# Nanobody substitutions against a bacterial pyrophosphokinase

A lone tryptophan, set in a loop between a lysine and a glycine, is the most distinctive residue of this site on bacterial 2-amino-4-hydroxy-6-hydroxymethyldihydropteridine pyrophosphokinase, an enzyme of folate synthesis.

Target sequence: MQRVFIGIGSNQGDTIGNCKIALEEIGNFAEIVRISSLYETEPVGNEDQPNFINCAVEINTDLSPHELLSHLNSVEDKLGRVRGEKWGPRVIDLDIIFYDGLVMKDDDLIIPHPRAHLRRFVLEPICEIARDFIHPELKISILELLEKLGDSKVVIKLEQPFTTAQQ

Starting nanobody: ELQLVESGGGLVQAGGSLTVSCAASGDISDYLLLGWSRQAPGKERELVAEIYISGRADYADTVKGRFTISRDNAKNTLYLQMNSLKPEDTAMYYCAALDVLLGFRYAHWGQGTQVTVSG

Co-folded model of the target and the binder:
């Protein structure tokens, strides 16, 4: 069983509902350990996008990184298969942020994401559920990364996506 | 922040060859996808070629077989070798690095380099 952190984002349609559906779908193929609160965040780079709803989920899994990616892509495809623009934004975005202590790069995956430690919208949700987790390359905790962060984008903590029975 | 600077454009006769390059301020091996796009006067920007970490490349049908994208990670440089150039290839050429994290799409674009094909 590998300890994995999945980032979740949506800025299209029923953004909160999309995140909740994605979490339910992830539970079909992985053991959910903890789910962060939802966060509202400003877009980075292209400022013409709507604000995002973000969260993180900690899972346990025996899936390899590429097997896990395949399942996550399937969830994205399922939610984003609504007819519309061929090249339009996805309804949900799912990314592997950390896969235990793994460091890897190939055509499909870079783990950890090379800029995740620079983004409050990634670090805040993970810090909520696993503040003491050690970044496998930088060798410091998520809490320490968040404290060093210079990202000024607004991140507003909202509600938990599910009932407290699972917290 | 990644900065990209294109160079190597110029005037070329039809049927000729030209290589454009893109120097990056940071480590291009940290990006899953790098690419070249172009914009002709009065037209929308179109993707020309893209390259993955492994060196696998994809091309637009209009340039397939004539253009070759490559990368040199040690020099943080992306190249586009253009052969059998046609007047229709006349455009401003831009390099890009795509950075996607939880739906936040970063496309880092350079200033562009002009390629003009005469004859």

All structures and binding verdicts here were computed, and none was checked by experiment. Numbering runs sequentially along each chain, without an antibody scheme. Each mutant was made from, and compared with, the best design so far, called the reference. Substituted residues always belong to the nanobody, and the partners they touch belong to the target.

## Phe104 to Trp

Phe104, in CDR3, lay against the target's Pro43, Val44, Phe52 and Phe121. With tryptophan there, predicted binding was about the same, and the reference stayed. The pose shifted and the larger ring met Gln49, Trp87, Gly88 and Pro89 instead, apparently trading one surface for another of similar value.

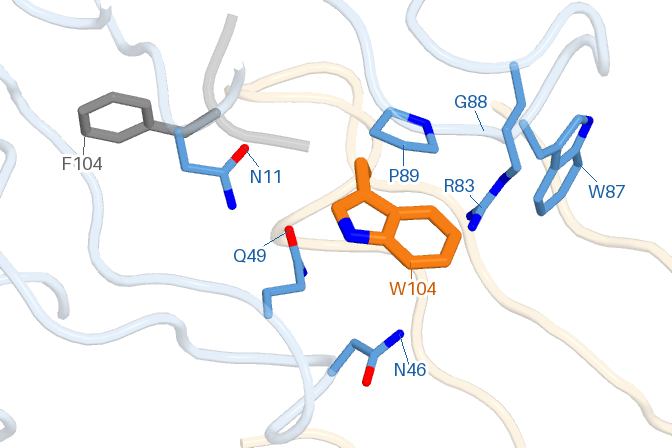
Phe104 to Trp near target Gln49, Trp87 and Pro89, with the old binder laid onto the new pose, the old side chain gray, the new one orange and target residues blue. These views use one predicted model apiece and draw its polar contacts as dashes; the text goes by what most predictions agree on, which may be fewer bonds.

## Asp30 to Arg

Asp30, in CDR1, formed a salt bridge with Lys105, touched Pro114 and made a backbone hydrogen bond to Arg115. The arginine mutant was far less likely to bind, by the model. No reliable pose emerged, although placing a positive charge beside Lys105 was a plausible cause.

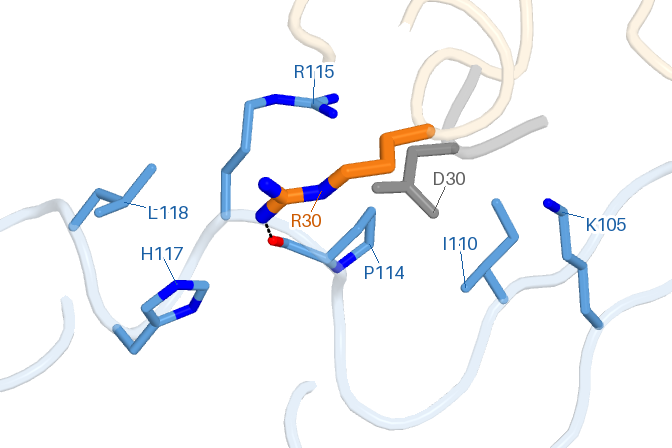
Asp30 to Arg, with target Lys105, Pro114 and Arg115.

## Leu102 to Val and Gly103 to Lys

In CDR3, Leu102 contacted Gly7, Ile8, Asp95 and Phe121, while Gly103 grazed Gln49, Phe52 and Asp93. The predicted effect of the pair was neutral, and neither was kept. In a shifted pose, Val102 retained a backbone hydrogen bond to Asp95 and touched Phe121 and Val122, while Lys103 reached Val44 and Phe121. Losses elsewhere, including the bond from nanobody Asp99 to target His113, may have offset the gains.

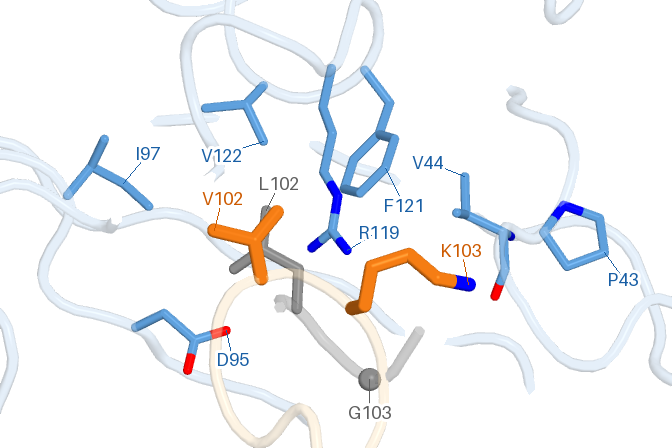
Leu102 to Val and Gly103 to Lys, with target Val44, Asp95 and Phe121.

## Arg56 to Glu and Asp99 to Tyr

Arg56, in CDR2, had no stable partner, whereas Asp99, in CDR3, hydrogen-bonded to His113 and paired with Arg115. Together the substitutions were predicted to diminish binding. Glu56 also lacked a partner, and Tyr99 leaned on His113 and Arg115 and bonded to Arg119. The lost salt bridge was the likelier culprit, though neither change was tested alone.

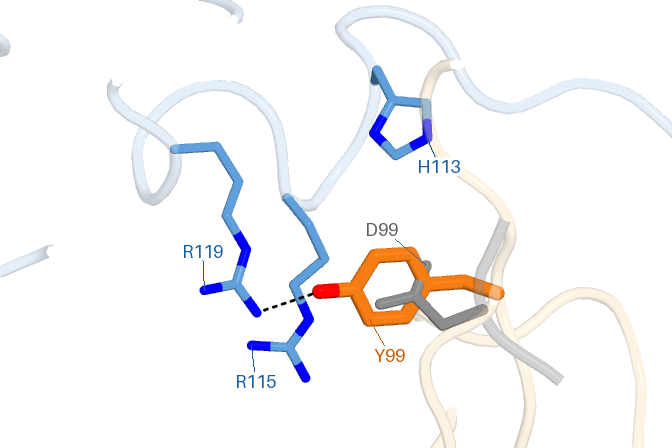
Asp99 to Tyr, with target His113, Arg115 and Arg119.

## Ile53 to Tyr

Ile53, in CDR2, only brushed Lys105, Asp106, Asp107 and Ile110. The tyrosine mutant was predicted to bind more weakly. Yet Tyr53 rested on Lys105 and Asp106 and gained a backbone hydrogen bond to Asp107, so the contacts did not explain the decline.

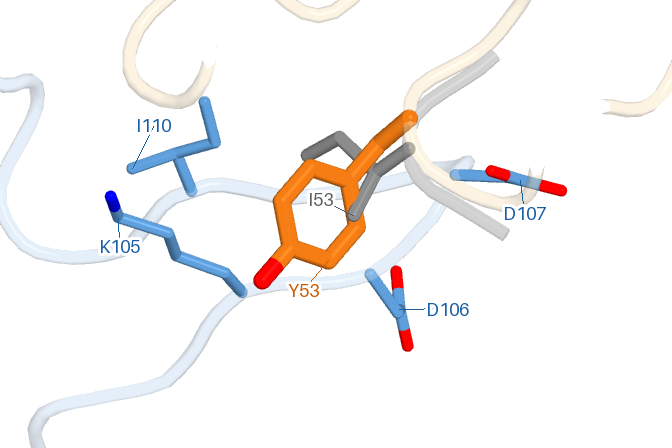
Ile53 to Tyr, with target Lys105, Asp106 and Asp107.

## Asp30 to Glu

This substitution lengthened the CDR1 acid that paired with Lys105 by one methylene. It was expected to reduce affinity. Glu30 kept the backbone bond to Arg115 but moved its salt bridge there too, leaving Lys105 and Pro114. Reach therefore seemed to matter as well as charge.

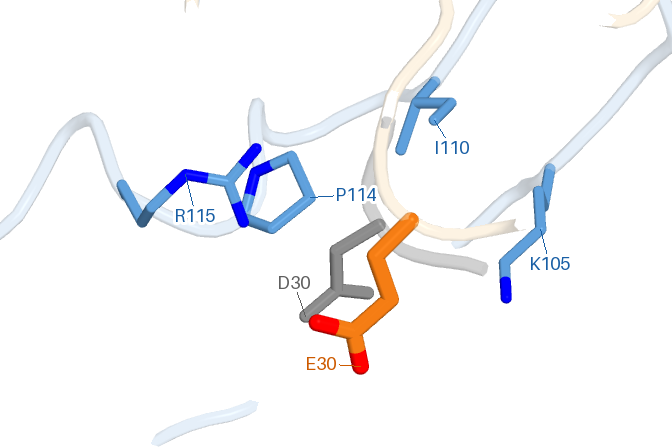
Asp30 to Glu, with target Lys105, Pro114 and Arg115.

## Tyr31 to Thr and Ile53 to Leu

Tyr31, in CDR1, lay against Arg115, and Ile53 sat loosely by Lys105 to Asp107. The predicted effect of replacing both was strongly negative. The model could not place this mutant with confidence. Removing an aromatic ring from beside the arginine may have hurt, but the leucine could also have been responsible.

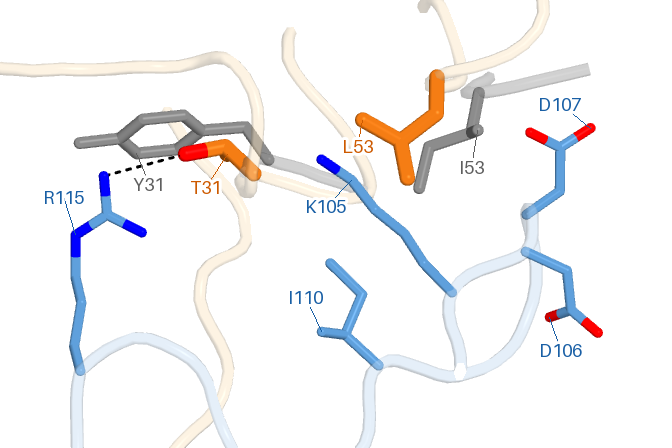
Tyr31 to Thr and Ile53 to Leu, with target Lys105, Asp107 and Arg115.

## Leu102 to Gly and Tyr106 to Thr

Two CDR3 side chains were cut back: Leu102, which touched Gly7, Ile8, Asp95 and Phe121, and Tyr106, which touched Val44, Gly45 and Arg119. This mutant was predicted to bind more tightly and became the reference.

Gly102 kept only the backbone bond to Asp95, and Thr106 just skimmed Gln49. The pose shifted, bringing nanobody Leu33 onto target Trp87 and nanobody Glu50 into a salt bridge with target Lys86. Both contacts had also appeared in mutants that did not improve, so they were not a sufficient explanation. A slimmer CDR3 may have settled more easily, but neither substitution could be credited separately.

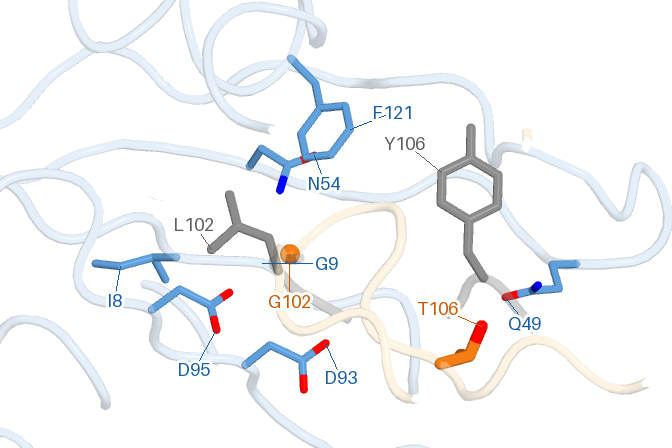
Leu102 to Gly and Tyr106 to Thr, with target Gln49, Asp95 and Phe121.

## Gly35 to Val and Leu101 to Asp

Gly35, in CDR1, lay at the edge of Trp87, while Leu101, in CDR3, nestled among Asp95, His113, Arg119, Phe121 and Val122. By the model, the double mutant was less likely to bind. The pose moved, Val35 found no lasting partner, and Asp101 kept only a glancing contact with Asp95. A carboxylate probably suited this partly hydrophobic pocket poorly, though the valine may have contributed.

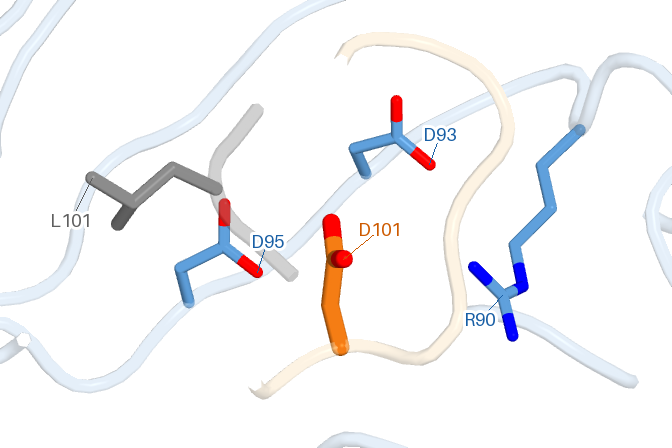
Leu101 to Asp near target Arg90, Asp93 and Asp95, with the old binder laid onto the new pose.

## Gly102 to Arg and Arg105 to Gly

In CDR3, Gly102 bonded through its backbone to Asp95, and Arg105 lay against the similarly charged Arg90. Exchanging them left expected affinity essentially unchanged, so the reference stood. Arg102 reached Phe121, and Gly105 hardly met Val44 and Gln49. Relief of charge repulsion may have balanced the lost hydrogen bond.

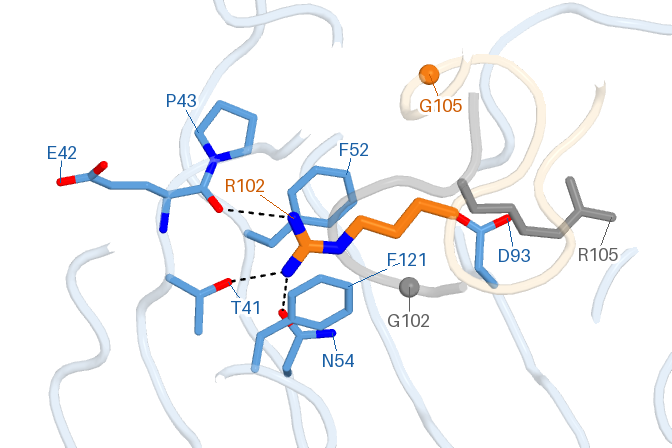
Gly102 to Arg and Arg105 to Gly, with target Phe52, Asp93 and Phe121.

## Leu32 to Thr

Leu32, in CDR1, rested on Asp108, Leu109 and Ile110. Threonine was predicted to boost binding and was carried forward. It held the strand residues Leu109 and Ile110 while trading Asp108 for Asp107. Elsewhere in the nanobody, Asp99 regained its bond to His113 and Val100 met Asp95. A shorter, more polar side chain may have fitted better beside the target's acidic loop.

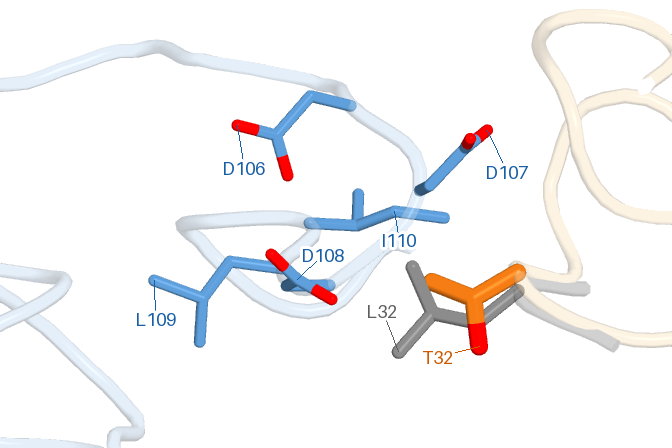
Leu32 to Thr, with target Asp107, Asp108, Leu109 and Ile110.

## Ala107 to Val

Ala107, in CDR3, scarcely reached the target's Trp87. The predicted effect of valine was positive, making this mutant the new reference. Val107 packed against the tryptophan, probably because two extra methyl groups closed a hydrophobic gap. Nanobody Phe104 also exchanged its contact with Val44 for one with Asn54.

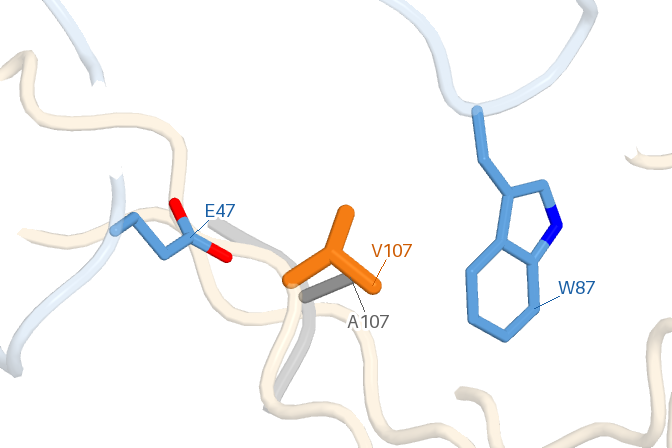
Ala107 to Val, with target Glu47 and Trp87.

## Ile53 to Val

By now Ile53 sat against Lys105, Asp106 and Ile110, with a backbone hydrogen bond to Asp107. Shortening it to valine was expected to reduce affinity. Val53 kept every partner except Ile110, suggesting that isoleucine's extra carbon supplied a useful hydrophobic contact.

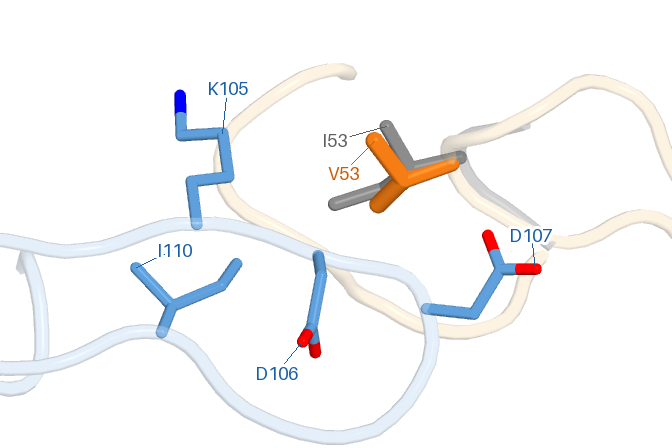
Ile53 to Val, with target Lys105, Asp107 and Ile110.

## Ser54 to His and Leu98 to Phe

Ser54, in CDR2, held Asp107 through backbone and side-chain hydrogen bonds, and Leu98, in CDR3, touched Trp87. Enlarging both was predicted to diminish binding sharply. No dependable pose remained to inspect. Either ring might have crowded a closely fitted contact, and their effects could not be separated.

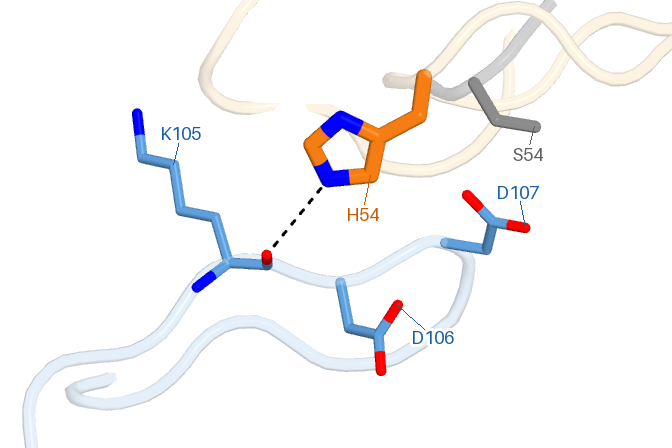
Ser54 to His, with target Lys105, Asp106 and Asp107.

## Asp30 to Arg in the updated reference

Asp30 still paired with Lys105 and contacted Pro114 and Arg115 when arginine was tried in this background. The mutant was predicted to bind far more weakly. This time a pose was available: Arg30 preserved the Pro114 contact and the backbone bond to Arg115, but put its charge close to Lys105. Attraction had probably turned into repulsion.

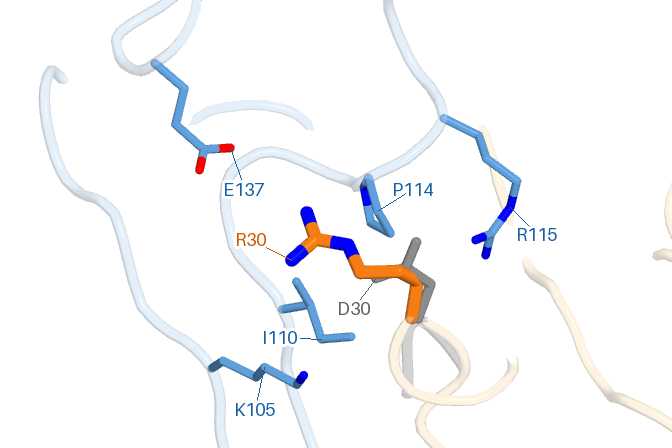
Asp30 to Arg, with target Lys105, Pro114, Arg115 and Glu137.

## Asp30 to Leu

Next, the same partner of Lys105 was replaced by an uncharged residue of similar shape. Leucine made the nanobody less likely to bind, by the model. It kept the Pro114 contact and the backbone bond to Arg115, and nanobody Ser29 picked up a hydrogen bond to Lys105, which apparently could not replace the salt bridge.

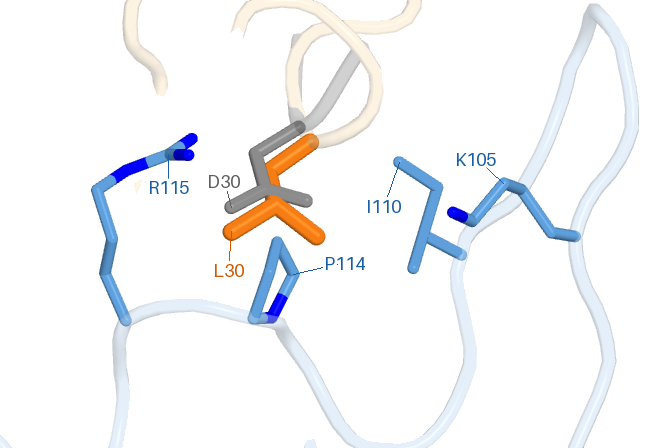
Asp30 to Leu, with target Lys105, Pro114 and Arg115.

## Leu101 to Ile

Leu101 was surrounded by His113, Arg115, Ala116, Arg119, Phe121 and Val122. Its isomer made no appreciable difference to predicted binding and was not adopted. Ile101 kept all those partners but Arg119, so the pocket seemed to tolerate different branching in a hydrophobic side chain.

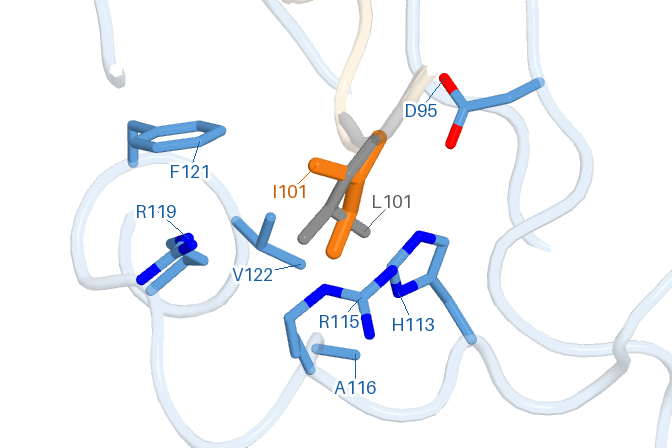
Leu101 to Ile, with target His113, Arg119, Phe121 and Val122.

## The final design

The best design carried Leu32 to Thr, Leu102 to Gly, Tyr106 to Thr and Ala107 to Val. It was predicted to bind far more tightly than the starting nanobody, and its interface was modelled with confidence.

Final sequence: ELQLVESGGGLVQAGGSLTVSCAASGDISDYTLLGWSRQAPGKERELVAEIYISGRADYADTVKGRFTISRDNAKNTLYLQMNSLKPEDTAMYYCAALDVLGGFRTVHWGQGTQVTVSG

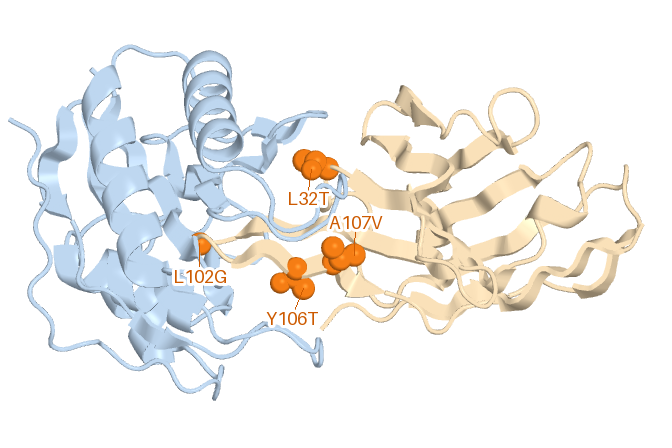
The final complex, with the target pale blue, the binder pale orange and the side chains that differ from the start as orange spheres.

## What this target wants from a binder

In CDR1 and CDR2, the predictions favored a short acid at nanobody position 30 facing target Lys105, threonine over leucine at 32, and isoleucine at 53 to reach target Ile110. Nanobody Tyr31 and Asp99 engaged target Arg115, and nanobody Ser54 held target Asp107, although these three were changed only in double mutants.

In CDR3, they favored leucine or isoleucine at 101 against target Phe121 and Val122, and the small pair of glycine at 102 and threonine at 106. Valine was preferred to alanine at 107, where it joined the nanobody's Leu33, Leu47, Ala96 and Leu98 around target Trp87.

The predictions argued against lengthening, neutralizing or especially reversing the acid at 30, and against tyrosine or valine at 53. Less certainly, because the evidence came from paired substitutions, they also disfavored an acid at 101 and bulky rings at 54, 98 and 99.